# A minibinder against a Rummeliibacillus ubiquitin-like domain

A histidine near the amino terminus marked this site on the ubiquitin-like domain-containing protein from Rummeliibacillus. Its ring offered a flat surface for packing, as well as nitrogens capable of hydrogen bonding. The site also took in a strand edge, a partly hydrophobic helix, and loops bearing a lysine and an arginine.

Target sequence: MNHKRVTIDFMQSGGGNYDIAISQKMTVKQLLQSLAASLHTSIDLNSVIKLPLKQKTMMPEDRFMDYSISNGELLVVYSEQDKKGES

Starting minibinder, 79 residues: SLEKKVDKLFDEAMDYIIKNAPNLPVSLDPSKFSDDGSESFILYLEFEEYFDLFLETKDEKVFKEMKKIFKKIKKALSN

Predicted complex (target, then binder):
Amino acid sequence: MNHKRVTIDFMQSGGGNYDIAISQKMTVKQLLQSLAASLHTSIDLNSVIKLPLKQKTMMPEDRFMDYSISNGELLVVYSEQDKKGES
Amino acid sequence: SLEKKVDKLFDEAMDYIIKNAPNLPVSLDPSKFSDDGSESFILYLEFEEYFDLFLETKDEKVFKEMKKIFKKIKKALSN
Repeated sequence: MNHKRVTIDFMQSGGGNYDIAISQKMTVKQLLQSLAASLHTSIDLNSVIKLPLKQKTMMPEDRFMDYSISNGELLVVYSEQDKKGES
Repeated sequence: SLEKKVDKLFDEAMDYIIKNAPNLPVSLDPSKFSDDGSESFILYLEFEEYFDLFLETKDEKVFKEMKKIFKKIKKALSN
């Protein structure tokens, strides 16, 4: 089982955070689709995920396995409206 | 390329799984994430293992096996 335990944080859009286990083989978009289905809520599937502990940003098509995610990683979700002047 | 075909297959399979059994790739309760012995969970784990094997070997025979496993997953989830 290659699932990793992470915290996903929706605070930028006014939501909460959740401790979850995820397959590292998913893309960002696939994770958000699965969460939308499991939480019975609408999530912006074009969101990006910032990894503050690694100072990286994942785009919707990026897979978690390519970013060396550790157990305890923080995933901060930014919707398209929340994207700021990242360089 | 063969890598592109495998990525496309994996995305197609994951999209199907998310639609029909979203708890396979994501658990909202990590303390309860365990193998329940169901056919679909066993097939899902096998599919992920073959994807890892493809990444290591880049073997077209592994890609063909992944296609067979996905067909079994679709059958198991469709009732």

All structures and binding effects described here were inferred by computation, and none was measured.

In the starting model, the binder's first helix lay against target Lys25, Gln30 and Arg63. The loop that followed ran between the target's strand and helix, the second and third helices presented aromatic rings to target His3, and the third also reached target Lys25.

## The first helix and the turn beyond it

The first design combined Asp11→Ser, Pro22→Asn and Leu24→Ile, and was predicted to bind much more weakly than the start. Binder Asp11 had formed a salt bridge with target Arg63 and a hydrogen bond with Gln30, while the backbones of binder Pro22 and Leu24 bonded to target Ser34 and His3, respectively. The variant could not be placed reliably on the target. Neutral serine cannot form a salt bridge, but the loop mutations may also have contributed.

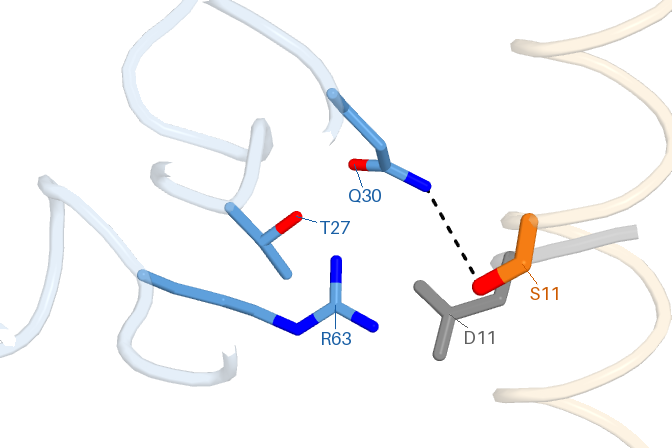
Asp11→Ser is shown near target Thr27, Gln30 and Arg63, with the old side chain gray, the new one orange and target residues blue. The close-ups each come from a single predicted structure, whose polar contacts are dashed; only those that persist from model to model count as bonds in the text.

With Phe10→Glu and Pro22→His, predicted affinity was far lower, and the start remained the running best. Binder Phe10 had rested against target Lys25, and binder Pro22 against target Ala37. No dependable arrangement emerged for the variant. Although glutamate might seem a natural partner for lysine, the lysine's long hydrocarbon stem may have been better served by a nonpolar neighbor.

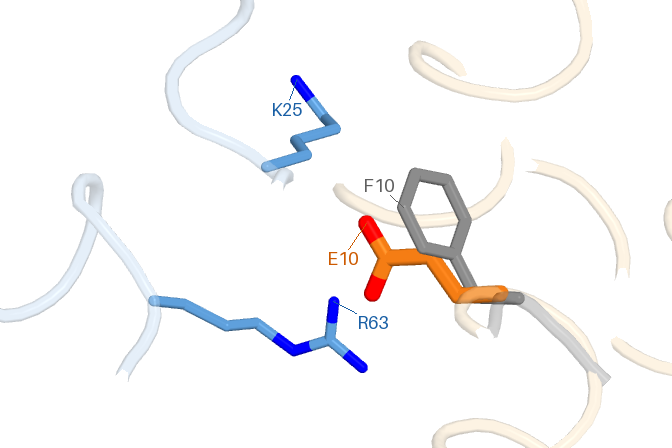
Phe10→Glu is overlaid on the earlier pose beside target Lys25 and Arg63.

## The rings around target His3

The design carrying Asp15→Asn, Ser27→Tyr and Phe33→Tyr was predicted to bind more tightly, and all three mutations entered the running best. Binder Tyr27 kept serine's main-chain hydrogen bond to target Ala21 and added packing against His3. Binder Tyr33 still lay against target Met1 and His3, but its hydroxyl now bonded to the backbone of Asn2 and His3. Binder residue 15 only grazed target Gln30 and Gln33 in either form, so the tyrosines were the likelier explanation, although neither was tested alone.

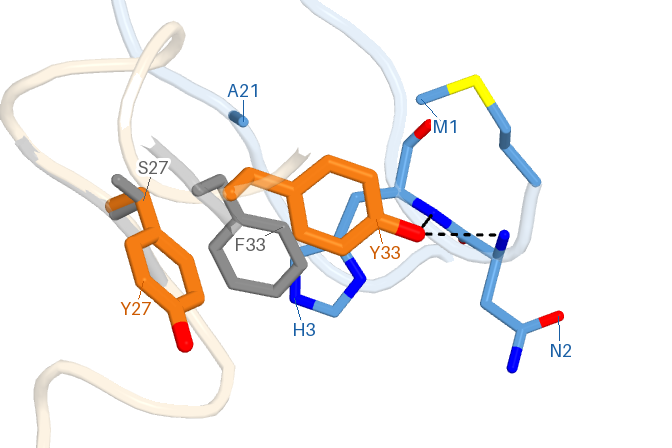
Phe33→Tyr and Ser27→Tyr are shown with target Met1, Asn2, His3 and Ala21.

Asp11→Glu, Pro25→Ala and Tyr33→Ile together lowered predicted affinity. Binder Glu11 held on to target Gln30 but lost the Arg63 salt bridge, despite its unchanged charge. Binder Ala25 retained the contacts with target Ser23 and Met26 but gave up the backbone bond to His3. Binder Ile33 still touched target His3, without tyrosine's hydrogen bonds or its reach to Met1. New packing of binder Leu45 on target Met1, and of binder Phe51 on target Met65, apparently did not compensate.

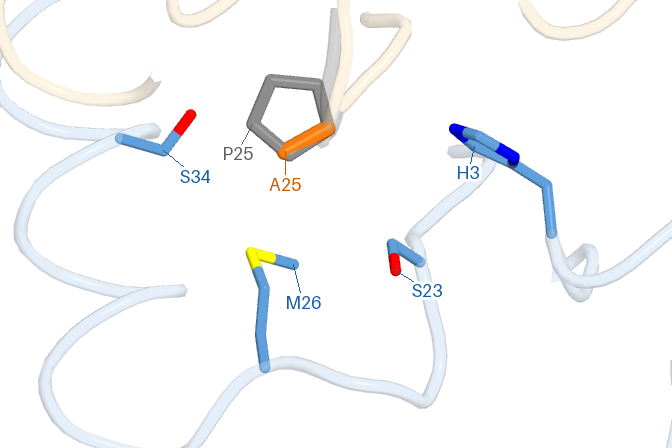
Pro25→Ala is shown among target His3, Ser23, Met26 and Ser34.

## The binder's acidic residues and prolines

Next came Pro25→Lys, Glu48→Arg and Asp52→Tyr, a combination predicted to bind much more weakly. In the running best, binder Glu48 hydrogen-bonded to target Ser23 and lay along Lys25, with which binder Asp52 formed a salt bridge. The variant's position was uncertain, but removing acids and adding positive charge near a lysine probably made the surfaces less complementary.

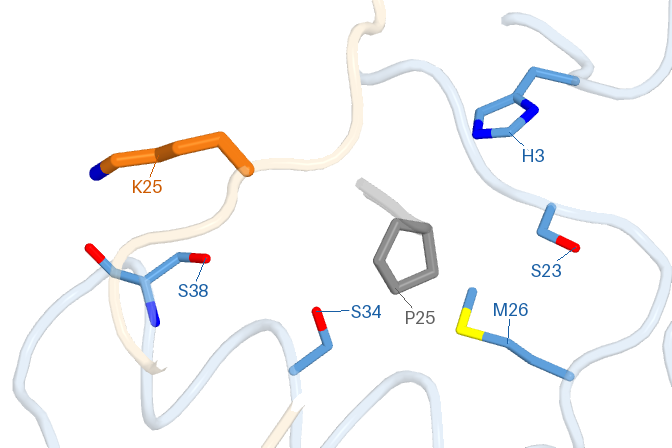
Pro25→Lys is superimposed on the earlier pose near target His3, Ser23 and Met26.

Phe10→Tyr, Asp11→Val and Pro30→Lys gave a far lower predicted affinity, with no trustworthy model of the complex. Tyrosine added a hydroxyl to the ring that had met target Lys25, and valine removed a charged partner of target Arg63. Binder Pro30 had nestled against target Arg5, Asp19 and Ile20, where a long, flexible lysine may have fitted poorly.

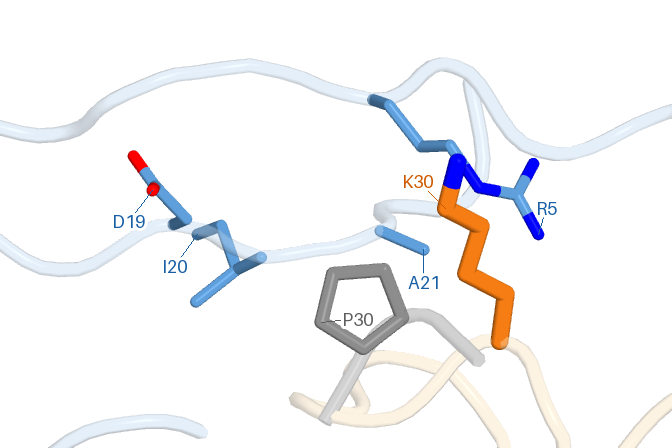
Pro30→Lys is shown beside target Arg5, Asp19, Ile20 and Ala21.

A design with Pro22→Gly, Tyr33→Phe and Asp52→Glu was predicted to bind far more weakly, and its contacts could not be established. Glycine removed the ring that touched target Ser34 and Ala37, and may have loosened the turn. Phenylalanine lacked the hydroxyl that bonded to the target backbone, while glutamate lengthened the partner of target Lys25. Since the starting binder had formed an interface with Phe33, that reversion alone seemed an incomplete explanation.

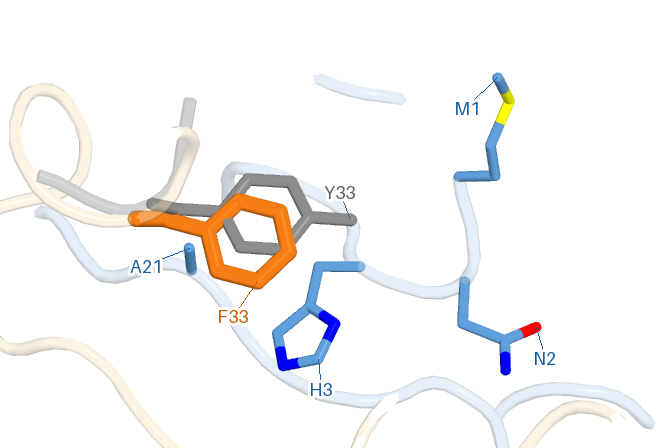
Tyr33→Phe is shown with target Met1, Asn2, His3 and Ala21.

After Pro25→Trp, Tyr27→Ile and Tyr33→Ser, predicted affinity was much lower. Both tyrosines recently placed against target His3 were gone, and a bulky indole replaced the compact proline beside target Met26. Lost packing and crowding were plausible causes, although there was no reliable structure in which to check them.

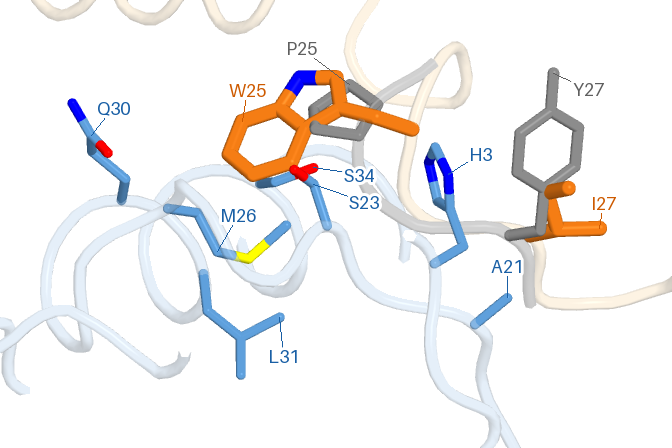
Pro25→Trp and Tyr27→Ile are shown near target His3, Ala21, Ser23 and Met26.

## The third helix and target Ser23

The pair Tyr44→Phe and Glu49→Thr raised predicted affinity and was carried into the running best. Binder Tyr44 had touched target His3 and hydrogen-bonded to Ser23, whereas phenylalanine simply packed against both. Binder Glu49 had only brushed target Asn2, and threonine made no lasting contact. Elsewhere, binder Met14 gained packing against target Lys25, and binder Pro22 lost its packing against target Ser34. A hydrogen bond must repay the cost of taking its groups out of water, and perhaps this one had not, though the two mutations were never separated.

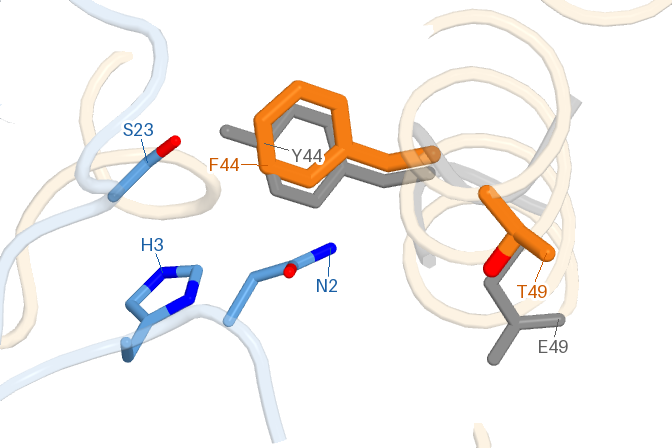
Tyr44→Phe and Glu49→Thr are shown with target Asn2, His3 and Ser23.

Built on that sequence, a design with Phe10→Tyr, Leu28→Asn and Glu48→Lys was predicted to bind much more weakly. Binder Leu28 had covered target Ser38 and Leu39, and binder Glu48 by then hydrogen-bonded to target Asn2 as well as Ser23. The variant found no well-defined position. Asparagine probably suited the nonpolar contact poorly, and the new lysine may have repelled target Lys25, which also bordered binder position 10.

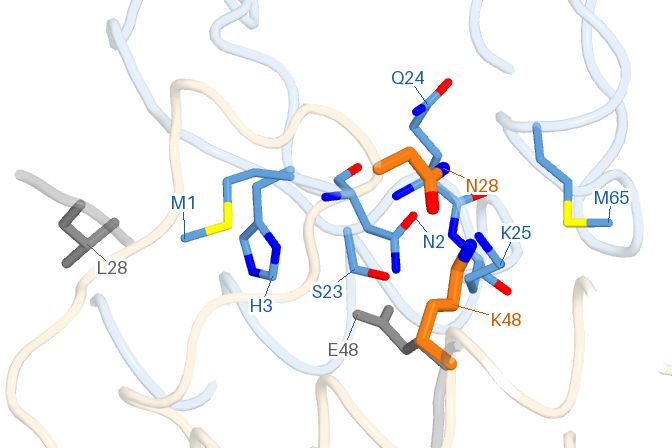
Glu48→Lys and Leu28→Asn are overlaid on the earlier pose, with target residues including Asn2, Ser23 and Lys25.

For Asp7→Glu, Pro25→Asn and Glu48→Thr, predicted affinity was far lower and the binding geometry unresolved. Lengthening binder Asp7 may have disturbed its salt bridge with target Arg63, while asparagine lifted proline's restraint on a backbone bonded to target His3 and Ser23. Threonine, short and neutral, was unlikely to reproduce glutamate's contacts with target Asn2, Ser23 and Lys25.

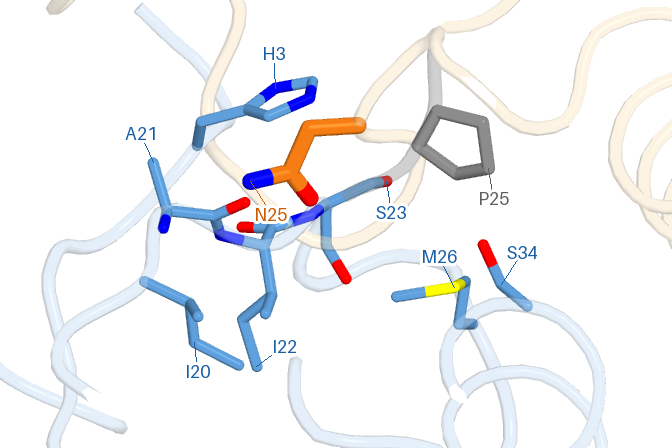
Pro25→Asn is laid onto the earlier pose near target His3, Ile22, Ser23 and Met26.

## The hydrophobic patch and the surface around target Lys25

The design containing Val26→Ile, Leu28→Phe and Phe41→Tyr was predicted to bind far more weakly. Like valine, binder Ile26 met target Ile22, Met26, Ser34 and Leu35. Binder Phe28 kept target Ser38 and Leu39 and also reached Ile20 and Leu35, while binder residue 41 lost a faint contact with target Met1. However, binder Tyr33 lost its hydrogen bonds to the target backbone, and binder Met14 left target Lys25. The larger loop residues may have shifted the binder, gaining local contact at the expense of fit elsewhere.

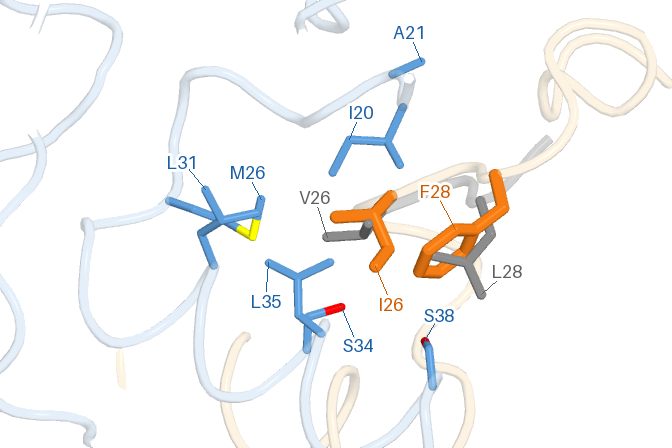
Val26→Ile and Leu28→Phe are shown among target Ile20, Met26, Ser34, Leu35 and Ser38.

Glu48→Tyr, Asp52→Glu and Leu55→Lys left predicted affinity much lower, without a credible bound structure. The mutations removed one acid beside target Lys25, lengthened the other, and put a positive charge where leucine had skimmed target Met65. Together they probably made the surroundings of the target lysine less favorable.

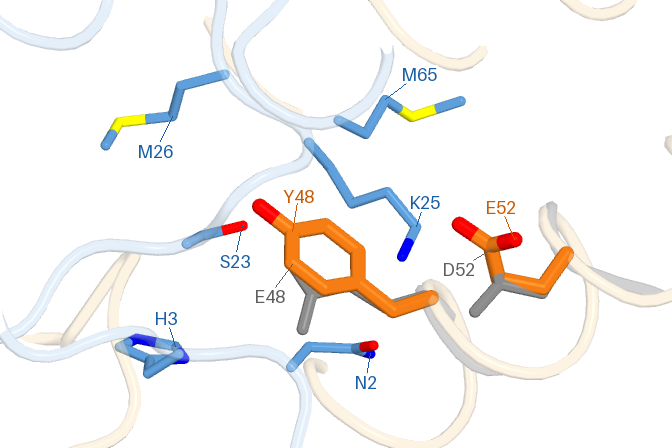
Glu48→Tyr and Asp52→Glu are superimposed on the earlier pose beside target Asn2, Ser23, Lys25 and Met65.

With Val26→Tyr and Tyr33→Thr, the binder was predicted to bind much more weakly and could not be positioned with confidence. Binder Val26 had sat between the target's strand and helix, where tyrosine may have been too large. Threonine, meanwhile, had neither the ring that covered target Met1 and His3 nor tyrosine's reach toward the target backbone.

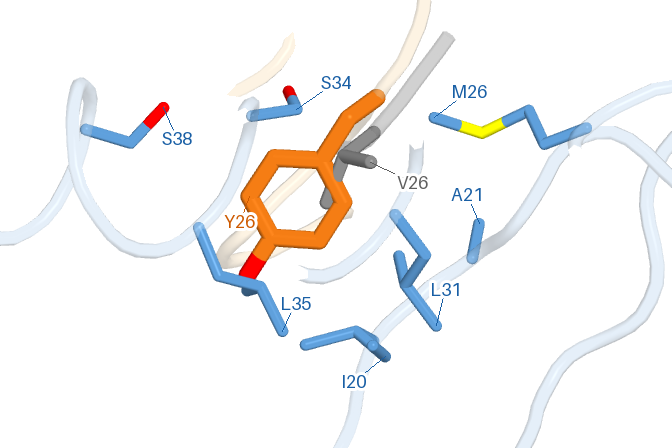
Val26→Tyr is shown with target Ile20, Met26, Leu31, Ser34 and Leu35.

Phe10→Met, Asn23→Gly and Gly37→Lys produced a higher predicted affinity, and this design became the running best. Binder Met10 lay against target Lys25 as phenylalanine had. Binder residue 23 remained at the fringe of target Ser38, and binder residue 37 made no persistent contact in either form. The contacts did not explain the gain, although methionine may have conformed better to the lysine, or glycine may have eased the turn.

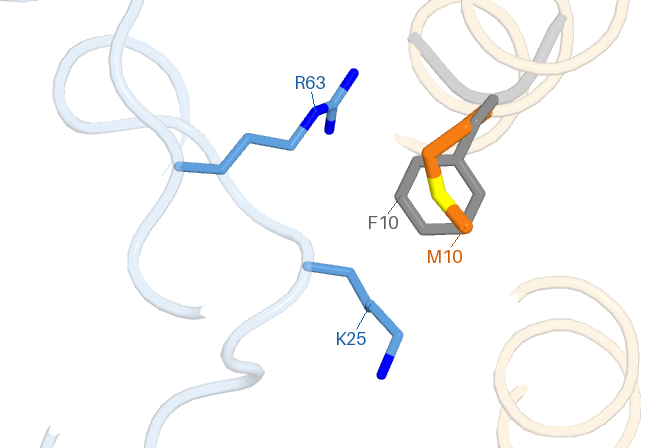
Phe10→Met is shown beside target Lys25 and Arg63.

## The rim and the central loop

Introducing Ser34→Glu, Ile42→Lys and Thr49→Asp left predicted affinity essentially unchanged, and the mutations were not retained. Binder positions 34 and 42 had no stable contact with the target before or after. Binder Asp49 gained a hydrogen bond to target Asn2, but binder Pro25 lost its backbone bond to target His3, so the effects may have canceled.

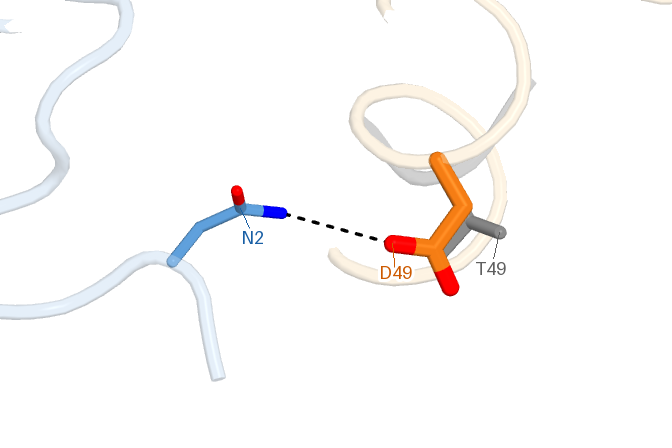
Thr49→Asp is shown next to target Asn2.

A design combining Met14→Ile, Pro25→Lys and Leu28→Glu was predicted to bind far more weakly, with no clear binding orientation. Binder Met14 had stretched across target Lys25, Met26 and Gln30, a span that the shorter, branched isoleucine might not have covered. The other mutations put charges where nonpolar side chains had met target Met26 and Leu39, probably an unfavorable exchange.

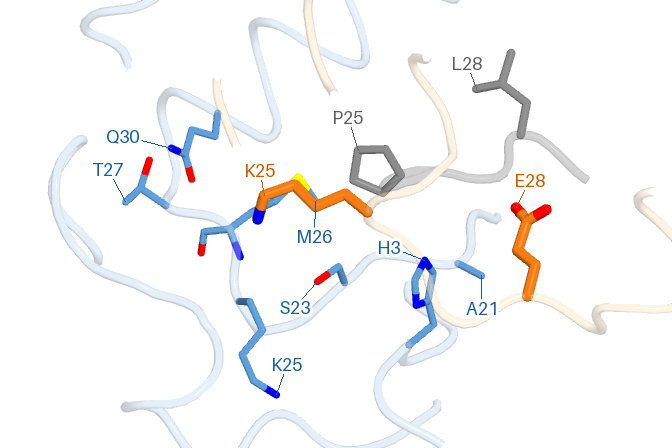
Pro25→Lys and Leu28→Glu are overlaid on the earlier pose, with target residues including His3, Ala21, Ser23 and Met26.

## The interface as a whole

The best design overall carried Phe10→Met, Asp15→Asn, Asn23→Gly, Ser27→Tyr, Phe33→Tyr, Gly37→Lys, Tyr44→Phe and Glu49→Thr. It was predicted to bind much more tightly than the start. In its confidently modeled interface, binder Asn15 hydrogen-bonded to target Gln30, and binder Tyr33 kept its bond to the backbone of target His3, though no longer to Asn2.

Final sequence: SLEKKVDKLMDEAMNYIIKNAPGLPVYLDPSKYSDDKSESFILFLEFETYFDLFLETKDEKVFKEMKKIFKKIKKALSN

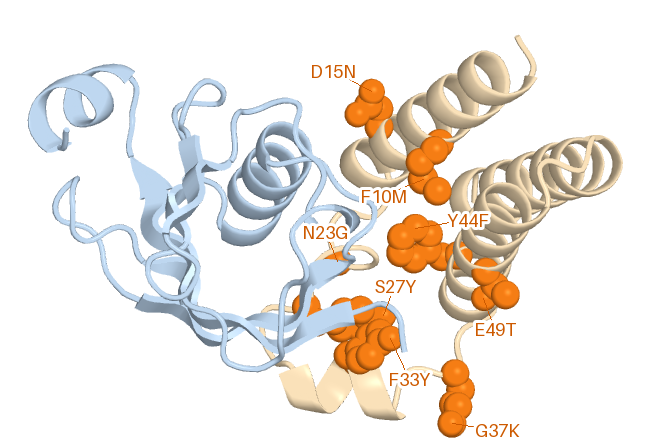
The final complex is shown with the target pale blue, the binder pale orange and side chains that differ from the start as orange spheres.

The predictions favored aromatic rings around target His3, with tyrosine at binder positions 27 and 33 and phenylalanine at 44. Target Lys25 was best matched by nonpolar packing from binder Met10, Met14 and Phe51, alongside the acids Glu48 and Asp52. Target Arg63 paired with the short acids at binder positions 7 and 11. In the binder's loop, the models favored prolines at 22 and 25, a backbone bonded to target Ala21 and Ser23, and modestly sized hydrophobic side chains, valine at 26 and leucine at 28.

Because every design changed several residues, these preferences remained inferences from combinations. On that evidence, the predictions favored binders that avoided positive charge near target Lys25, extra bulk at binder positions 26 and 28, and polar side chains at 28. They also argued against removing or lengthening the salt-bridging aspartates, or replacing the binder's loop prolines, Tyr33 or Glu48.